Target, the acyl carrier protein from an unclassified Streptomyces: MDTIDPTDSLAVVAAAIAGEVEIATAELDLDCPIRSIPGLESVKLLRAIAEIERVRSVAIPDDFLFEAETARELAGLIEGLPKESS

Starting minibinder: SPIWLKIEAERPRGRIRALADYDPESGNLNVYPLMRDDNGRRVPVPSISLTVREDGGRVSVRVNESDGLSEEEVEAVAQAAVKAVQEALRAQ

Co-folded model of the target and the binder:
């Protein structure tokens, strides 16, 4: 229940998306297109993004939502972001 | 089930990008423009409800309601939505 390393971008992204579609994080396919994830809709993705921003203390550029095709790609882009100072 | 779309509306005042869910059976398209405040922070997501139907190569669009956007912004998004729906349907 509190096993997610908040500095591990892939783990945080996976948990946020899996939570929105109500599956275990381990069940999420990190390598399929995000739009193909069953039950994932635009508003759910936006809620997951807000959670990731909170946990990782980052501001995720809109470009990342258009560039990333998979959860793994999204996590890689987020990994490179500077942490917000406050 | 709905088709997830990425919408980009180009305009002189800047590009509006949005995520959307399109239901081809009903023609319903719910659009969520990506908006940020002056500090780059995500604001509450505005929305636009559209009906978009394609019949024999013709596409019609009706704006059902909108929230958080100007009339010019809604028009630009609606035009881009038509294009995004056409492209998604051709990819079938």
């Amino acid at each position: 229940m509190d096993t997610i390393d908040p500095t591990d971008s892939l783990a945080v992204v996976a948990a946020a998306i899996a939570g929105e579609v109500e599956i275990a994080t381990a069940e999420l396919d990190l390598d399929c297109p995000i739009r193909s994830i069953p039950g994932l809709e635009s508003v759910k993705l936006l809620r997951a993004i807000a959670e990731i921003e909170r946990v990782r203390s980052v501001a995720i550029p809109d470009d990342f939502l258009f560039e990333a095709e998979t959860a793994r790609e999204l996590a890689g882009l987020i990994e490179g972001l500077p942490k917000e100072s406050s | 089930s709905p088709i997830w779309l990425k919408i980009e509306a180009e305009r002189p005042r800047g590009r509006i990008r949005a995520l959307a869910d399109y239901d081809p059976e009903s023609g319903n398209l719910n659009v969520y423009p990506l908006m940020r405040d002056d500090n780059g922070r995500r604001v509450p997501v505005p929305s636009i409800s559209l009906t978009v139907r394609e019949d024999g190569g013709r596409v019609s669009v009706r704006v059902n309601e909108s929230d958080g956007l100007s009339e010019e912004e809604v028009e630009a998004v609606a035009q881009a939505a038509v294009k995004a729906v056409q492209e998604a349907l051709r990819a079938q």

All structures and effects of sequence changes described here were inferred by computational prediction, not measured.

## Trial 1: position 20

Swapping alanine 20 to glutamine, in the binder's second strand, was predicted to weaken binding. In the parent (the best design so far), the backbone of Ala20 hydrogen-bonded to target Ser42. The variant could not be placed reliably on the target. Glutamine retains the same backbone groups, so its longer side chain may have been difficult to accommodate.

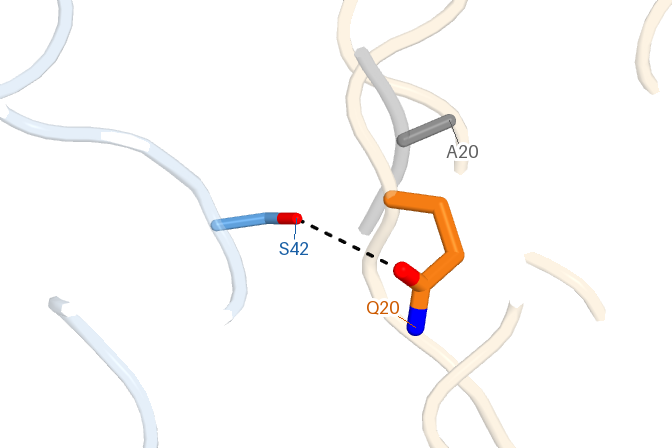
Alanine 20 to glutamine beside target Ser42, with the old side chain in gray, the new one in orange and target residues in blue. Here and below, any dashes link polar atoms that lie close in one sampled model; the description keeps to bonds found in a majority of the models.

## Trial 2: positions 32 and 34

With tyrosine 32 changed to glutamate and leucine 34 to asparagine, predicted binding was much weaker. Tyr32, in the third strand, had rested against target Ser42, while the loop residue Leu34 lay among target Leu46, Asp62, Leu65 and Phe66. No dependable complex emerged. Putting polar groups against this largely hydrophobic surface was probably costly, although the two swaps could not be separated.

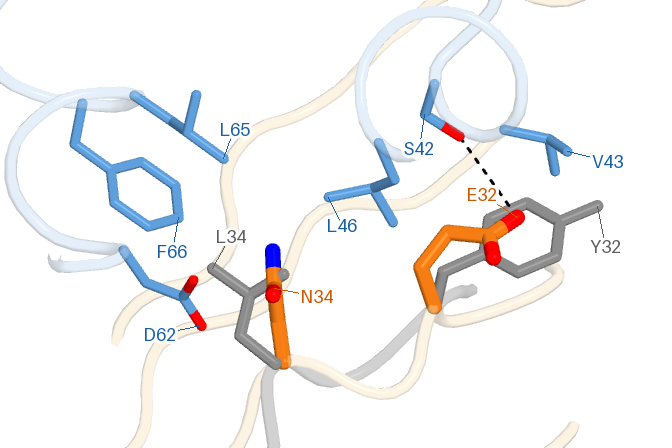
Tyrosine 32 to glutamate and leucine 34 to asparagine, with target Ser42, Val43, Leu46, Asp62, Leu65 and Phe66.

## Trial 3: position 18

Changing alanine 18 to isoleucine made the design less likely to bind, by the model. Ala18, in the second strand, only grazed target Phe66, and the variant's placement was uncertain. So marginal a contact did not explain the loss, though a bulkier side chain might have crowded the binder's own fold.

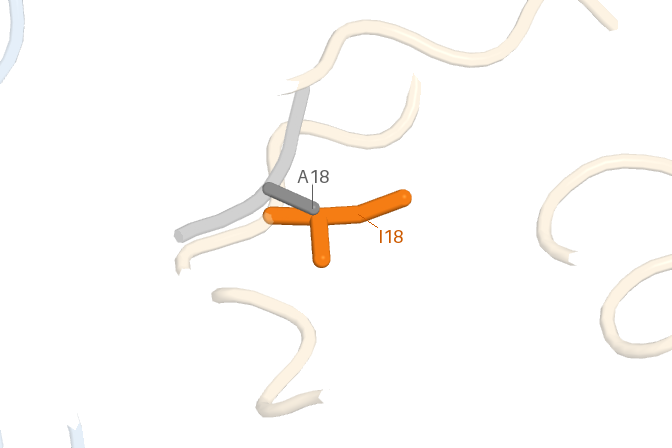
Alanine 18 to isoleucine, with no target residue near enough to be drawn.

## Trial 4: position 7

Isoleucine 7 to serine left predicted binding essentially unchanged, and the parent was retained. Both side chains at this first-strand position had only glancing contact with target Phe66. The interface apparently had little need for a large hydrophobic group there.

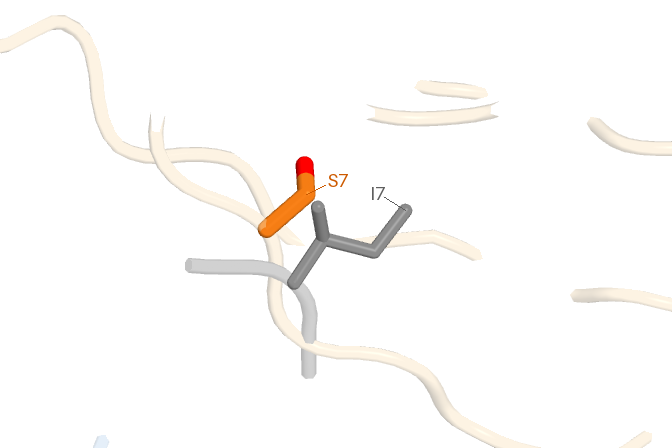
Isoleucine 7 to serine, without any target residue in drawing range.

## Trial 5: positions 17 and 36

A variant combining arginine 17 to tryptophan with arginine 36 to tyrosine was predicted to bind worse. Arg17, in the second strand, had lain against target Phe66 and formed a salt bridge with Asp63. The loop residue Arg36 had paired with target Glu53 and Asp62 and hydrogen-bonded to the backbone of Ile60. The variant's binding mode was unresolved. Neutral aromatic rings cannot form salt bridges, which plausibly accounted for the loss.

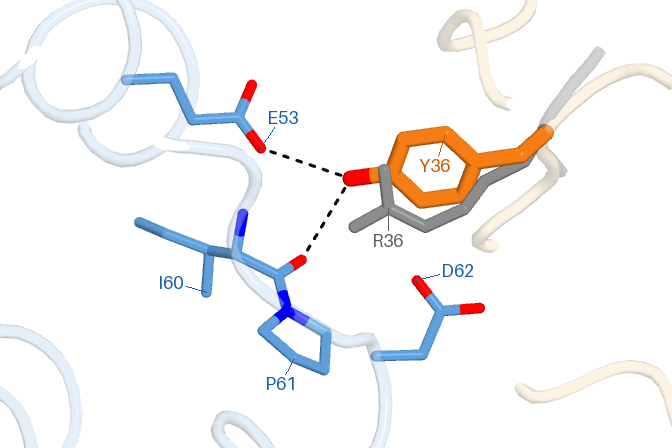
Arginine 36 to tyrosine, with target Glu53, Ile60, Pro61 and Asp62.

## Trial 6: positions 6 and 41

Together, lysine 6 to tyrosine and arginine 41 to phenylalanine made no appreciable difference to predicted binding, and neither was kept. Lys6, in the first strand, had touched target Phe66 and hydrogen-bonded to its backbone. Tyr6 gave up that bond but contacted both Phe66 and target Arg35. In the binder's loop, Phe41 found no stable partner in place of the salt bridge from Arg41 to target Glu84. Binder Leu19 also reached target Ser42, so new packing may have offset the lost polar interactions.

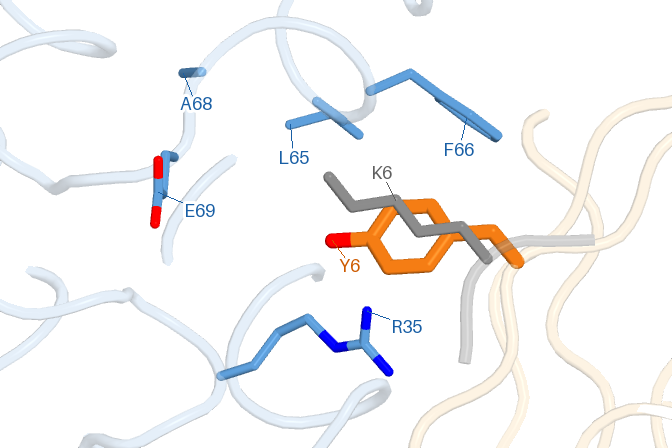
Lysine 6 to tyrosine, with target Arg35, Leu65, Phe66, Ala68 and Glu69.

## Trial 7: position 8

Glutamate 8 to arginine was predicted to strengthen binding, and this variant became the parent. Either side chain leaned on target Phe66 from the first strand, and no new salt bridge appeared, so the contacts alone did not explain the gain. A positive charge may have been better suited to this part of the target, which includes Asp62, Asp63 and Glu69. Arginine can also interact favorably with an aromatic ring.

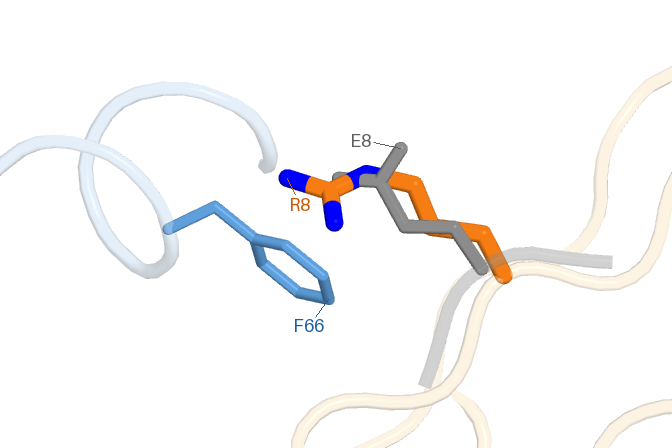
Glutamate 8 to arginine beside target Phe66.

## Trial 8: positions 7 and 36

Swapping both isoleucine 7 and arginine 36 to leucine was predicted to diminish binding sharply. In the current parent, Ile7 merely brushed target Phe66, whereas Arg36 formed a salt bridge with target Glu53 and a hydrogen bond to the Ile60 backbone. The model found no convincing arrangement for the variant. Leucine can make neither polar interaction, so position 36 was the likelier cause, although this trial did not isolate it.

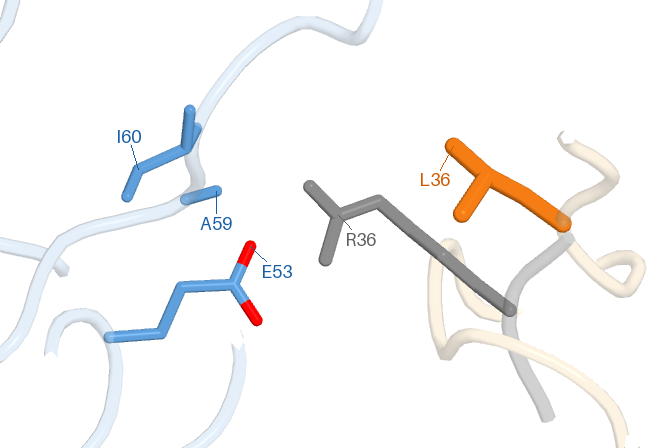
Arginine 36 to leucine, with target Glu53, Ala59 and Ile60.

## Trial 9: position 36

Predicted binding was weaker after the single swap of arginine 36 to methionine. Met36 made no lasting contact in place of the bonds to target Glu53 and Ile60, and binder Val45 also lost touch with target Leu46. Methionine is long and flexible but has no charge or hydrogen-bond donor in its side chain, suggesting that reach alone was insufficient.

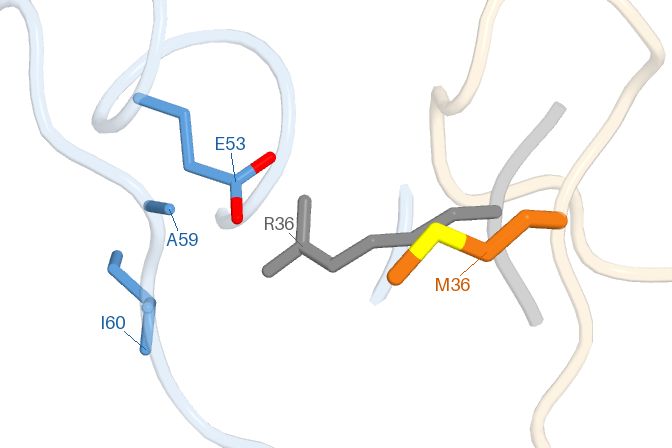
Arginine 36 to methionine, with target Glu53, Ala59 and Ile60.

## Trial 10: position 18

With alanine 18 swapped to arginine, the design was far less likely to bind, by the model. No trustworthy complex was obtained, and the faint contact between Ala18 and target Phe66 offered no explanation. As with isoleucine, the added bulk may have disturbed the binder itself, and partly burying a charge could have added to the cost.

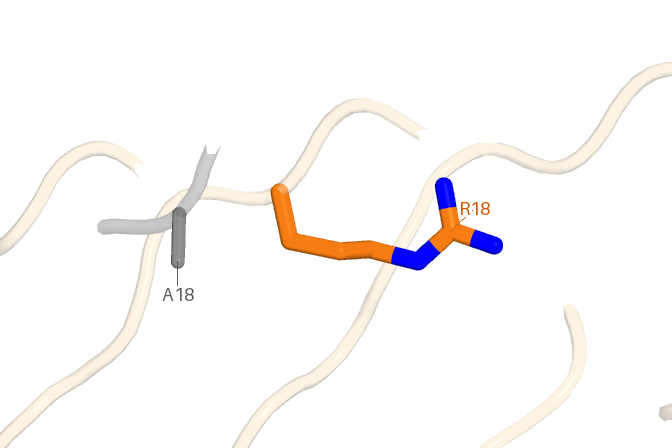
Alanine 18 to arginine, with no target residue close enough to appear.

## Trial 11: position 36

Arginine 36 to asparagine was predicted to weaken binding. Asn36 did not engage the target consistently, leaving the bonds to target Glu53 and the Ile60 backbone unreplaced. Asparagine can donate hydrogen bonds but is short and neutral, so polarity alone also seemed insufficient.

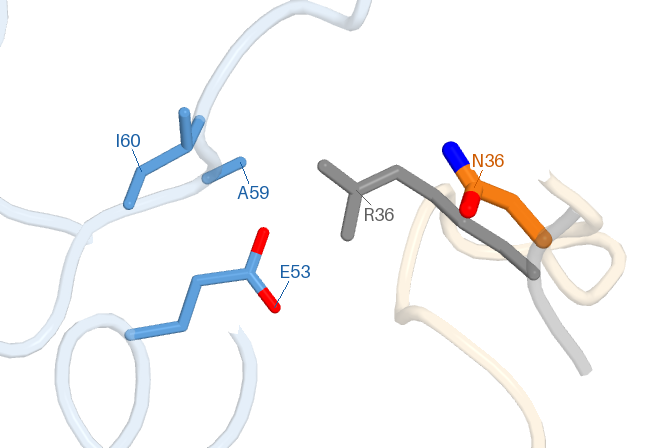
Arginine 36 to asparagine, with target Glu53, Ala59 and Ile60.

## Trial 12: positions 6 and 42

Lysine 6 to tyrosine, paired with arginine 42 to glycine, gave a design predicted to bind much worse. Lys6 had hydrogen-bonded to the backbone of target Phe66. Arg42, in the binder's loop, had formed salt bridges with target Glu53 and Asp62 and a hydrogen bond to the Ile60 backbone. The variant could not be positioned with any certainty. Because Tyr6 had been tolerated alongside another swap in trial 6, suspicion fell mainly on glycine, which removed the charged side chain and could have loosened the loop.

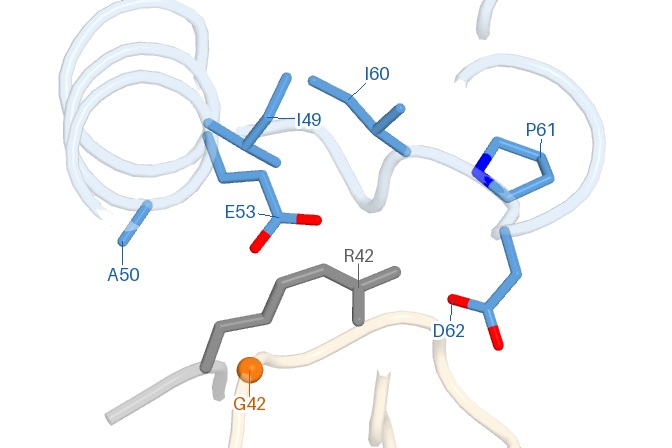
Arginine 42 to glycine, with the variant laid onto the parent's pose near target Ile49, Ala50, Glu53, Ile60, Pro61 and Asp62.

## Trial 13: position 42

On its own, arginine 42 to proline was predicted to diminish binding. Pro42 sat against target Glu53 but made none of the salt bridges or the backbone hydrogen bond of Arg42. Binder Arg36 picked up a salt bridge with target Asp62, which apparently did not make up the difference. This acidic patch seemed best served by having both arginines present.

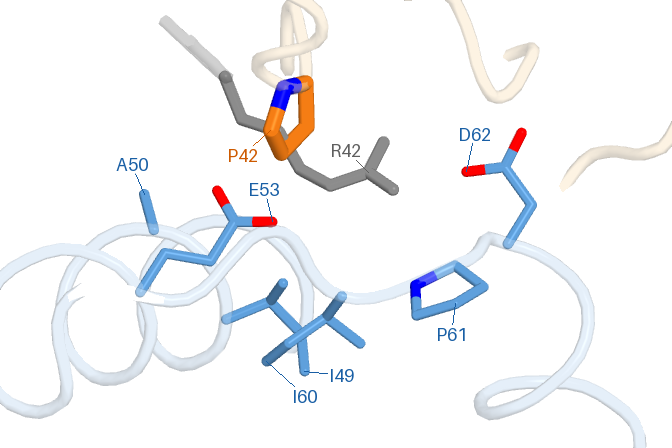
Arginine 42 to proline, with target Ile49, Ala50, Glu53, Ile60, Pro61 and Asp62.

## Trial 14: positions 36 and 42

When arginine 36 was changed to glycine and arginine 42 to tryptophan, predicted binding became far weaker. The parent's links from these residues to target Glu53, Asp62 and the Ile60 backbone gave way to a complex too uncertain to interpret. With both positive charges removed, neither position could have compensated for the other, which probably explained the size of the loss.

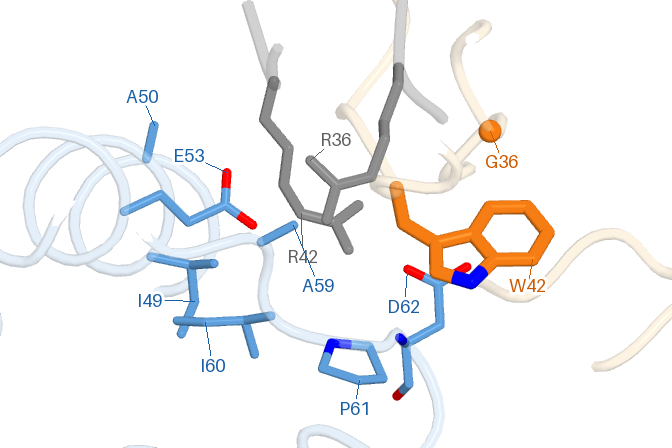
Arginine 36 to glycine and arginine 42 to tryptophan, laid onto the parent's pose near target Ile49, Ala50, Glu53, Ala59, Ile60, Pro61 and Asp62.

## Trial 15: position 36

The design carrying arginine 36 to histidine was less likely to bind, by the model. His36 only skimmed target Asp62 and did not reproduce the bonds to Glu53 and Ile60, although binder Arg17 gained contact with target Asp63. Histidine is shorter than arginine and mostly uncharged at neutral pH. Taken with methionine and asparagine, it pointed to a preference for length and positive charge together.

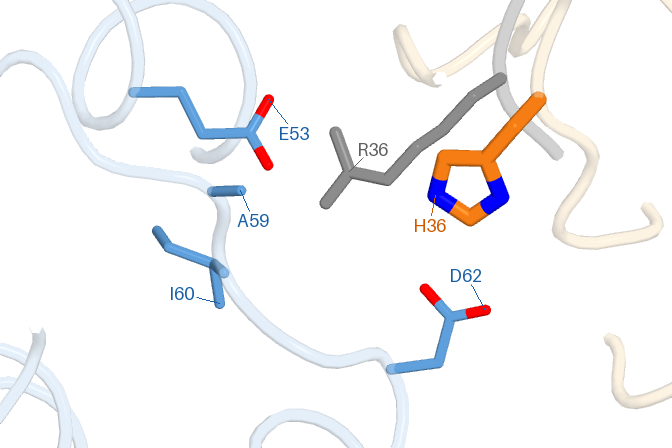
Arginine 36 to histidine, with target Glu53, Ala59, Ile60 and Asp62.

## Trial 16: positions 32 and 44

Tyrosine 32 to tryptophan together with proline 44 to isoleucine was predicted to boost binding, and both swaps were carried forward. Trp32 covered target Ser42 and Val43, as Tyr32 had in the parent. In the binder's loop, Pro44 had lacked a regular partner, whereas Ile44 nestled against target Leu46 and Arg47. Meanwhile, binder Leu34 lost contact with target Phe66, and binder Val45 with target Leu46. Better hydrophobic coverage of this target helix was a plausible cause, but neither swap was tested alone.

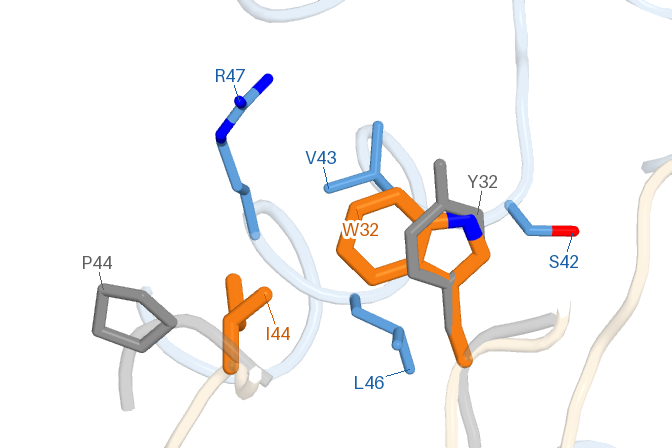
Tyrosine 32 to tryptophan and proline 44 to isoleucine, with target Ser42, Val43, Leu46 and Arg47.

## Trial 17: position 34

Predicted binding was about the same with leucine 34 swapped to valine, so the parent stood. The shorter Val34 still met target Asp62 and Leu65 but no longer reached Leu46. Binder Leu19 gained contact with target Ser42 and Leu45, and the Ala20 backbone recovered its hydrogen bond to Ser42, which the parent lacked. These adjustments may have compensated for the smaller side chain.

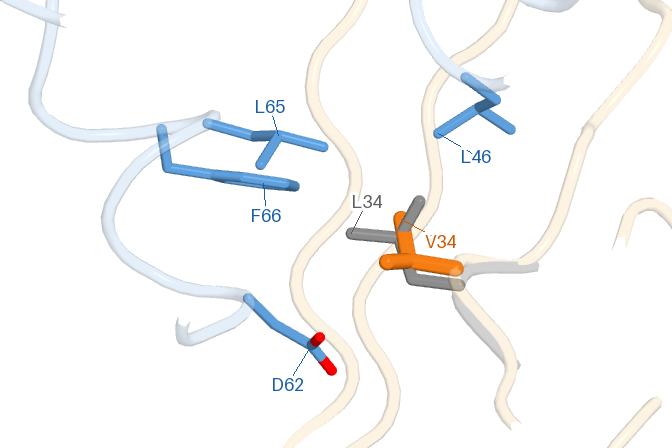
Leucine 34 to valine, with target Leu46, Asp62, Leu65 and Phe66.

## Trial 18: position 4

Swapping tryptophan 4 to methionine was predicted to strengthen binding greatly, and the variant replaced the parent. From the first strand, Trp4 had contacted target Ile34, Arg35, Leu40 and Leu45. Met4 kept all but Ile34 and added Glu41. Binder Leu19 exchanged target Phe66 for Leu45, and the Ala20 backbone again hydrogen-bonded to target Ser42. The slimmer, flexible methionine may have let the binder's strands settle more snugly, even though this brought binder Asp21 close to the similarly charged target Glu41.

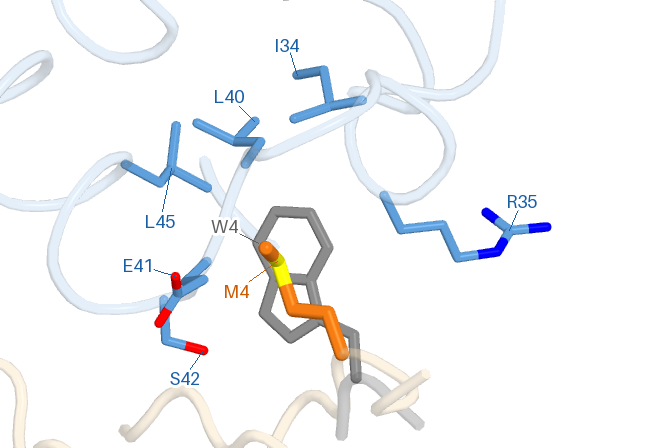
Tryptophan 4 to methionine, with target Ile34, Arg35, Leu40, Glu41, Ser42 and Leu45.

## Trial 19: position 18

The variant with alanine 18 changed to phenylalanine was predicted to bind worse. Despite its size, Phe18 remained only marginally in touch with target Phe66, while the hydrogen bond from binder Lys6 moved from the backbone of target Phe66 to that of Leu65. These small changes did not clearly explain the loss. As with isoleucine and arginine, extra bulk may have perturbed the binder's sheet.

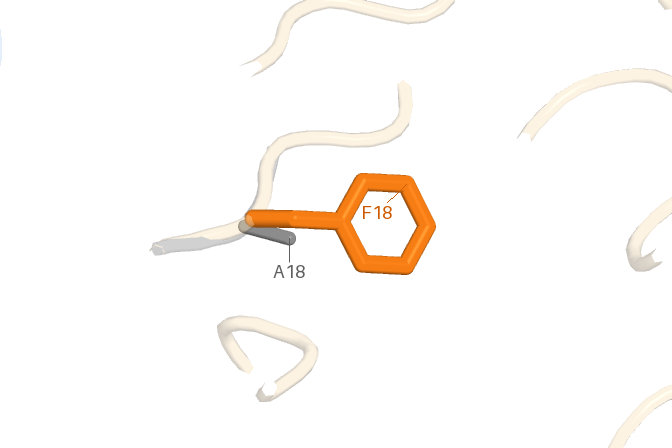
Alanine 18 to phenylalanine, with no target residue near enough to be shown.

## Final design and target preferences

The best design came from trial 18 and carried glutamate 8 to arginine, tyrosine 32 to tryptophan, proline 44 to isoleucine and tryptophan 4 to methionine. Its interface was modelled with confidence, and it was predicted to bind far better than the starting design.

Final sequence: SPIMLKIRAERPRGRIRALADYDPESGNLNVWPLMRDDNGRRVIVPSISLTVREDGGRVSVRVNESDGLSEEEVEAVAQAAVKAVQEALRAQ

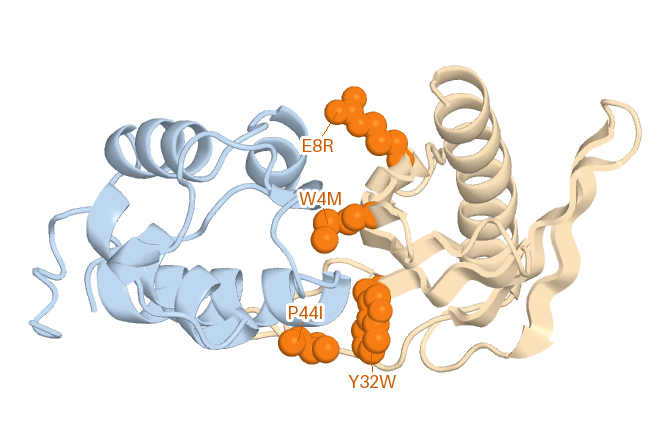
The whole final complex, with the target in pale blue, the binder in pale orange and side chains that differ from the start as orange spheres.

The predictions favored nonpolar coverage of the target helix bearing Ser42, Val43, Leu45 and Leu46. Binder Leu19, Trp32, Leu34 and Ile44 supplied this, with valine also tolerated at position 34, and methionine was strongly preferred to tryptophan at position 4. The binder's Ala20 backbone and Asp21 hydrogen-bonded to target Ser42, although Asp21 itself was never varied.

Around target Phe66 and the acidic residues, the predictions favored long, positively charged side chains. Binder Lys6, Arg8 and Arg17 lay against Phe66, with Arg17 also pairing with target Asp63. Binder Arg36 and Arg42 between them held target Glu53, Asp62 and the Ile60 backbone, and no replacement tried at either position matched arginine. Positions 6, 7 and 41 appeared more forgiving. The changes to avoid, by the model, were removing either arginine at 36 or 42, placing polar residues such as glutamate and asparagine together at 32 and 34, and enlarging the alanines at 18 and 20.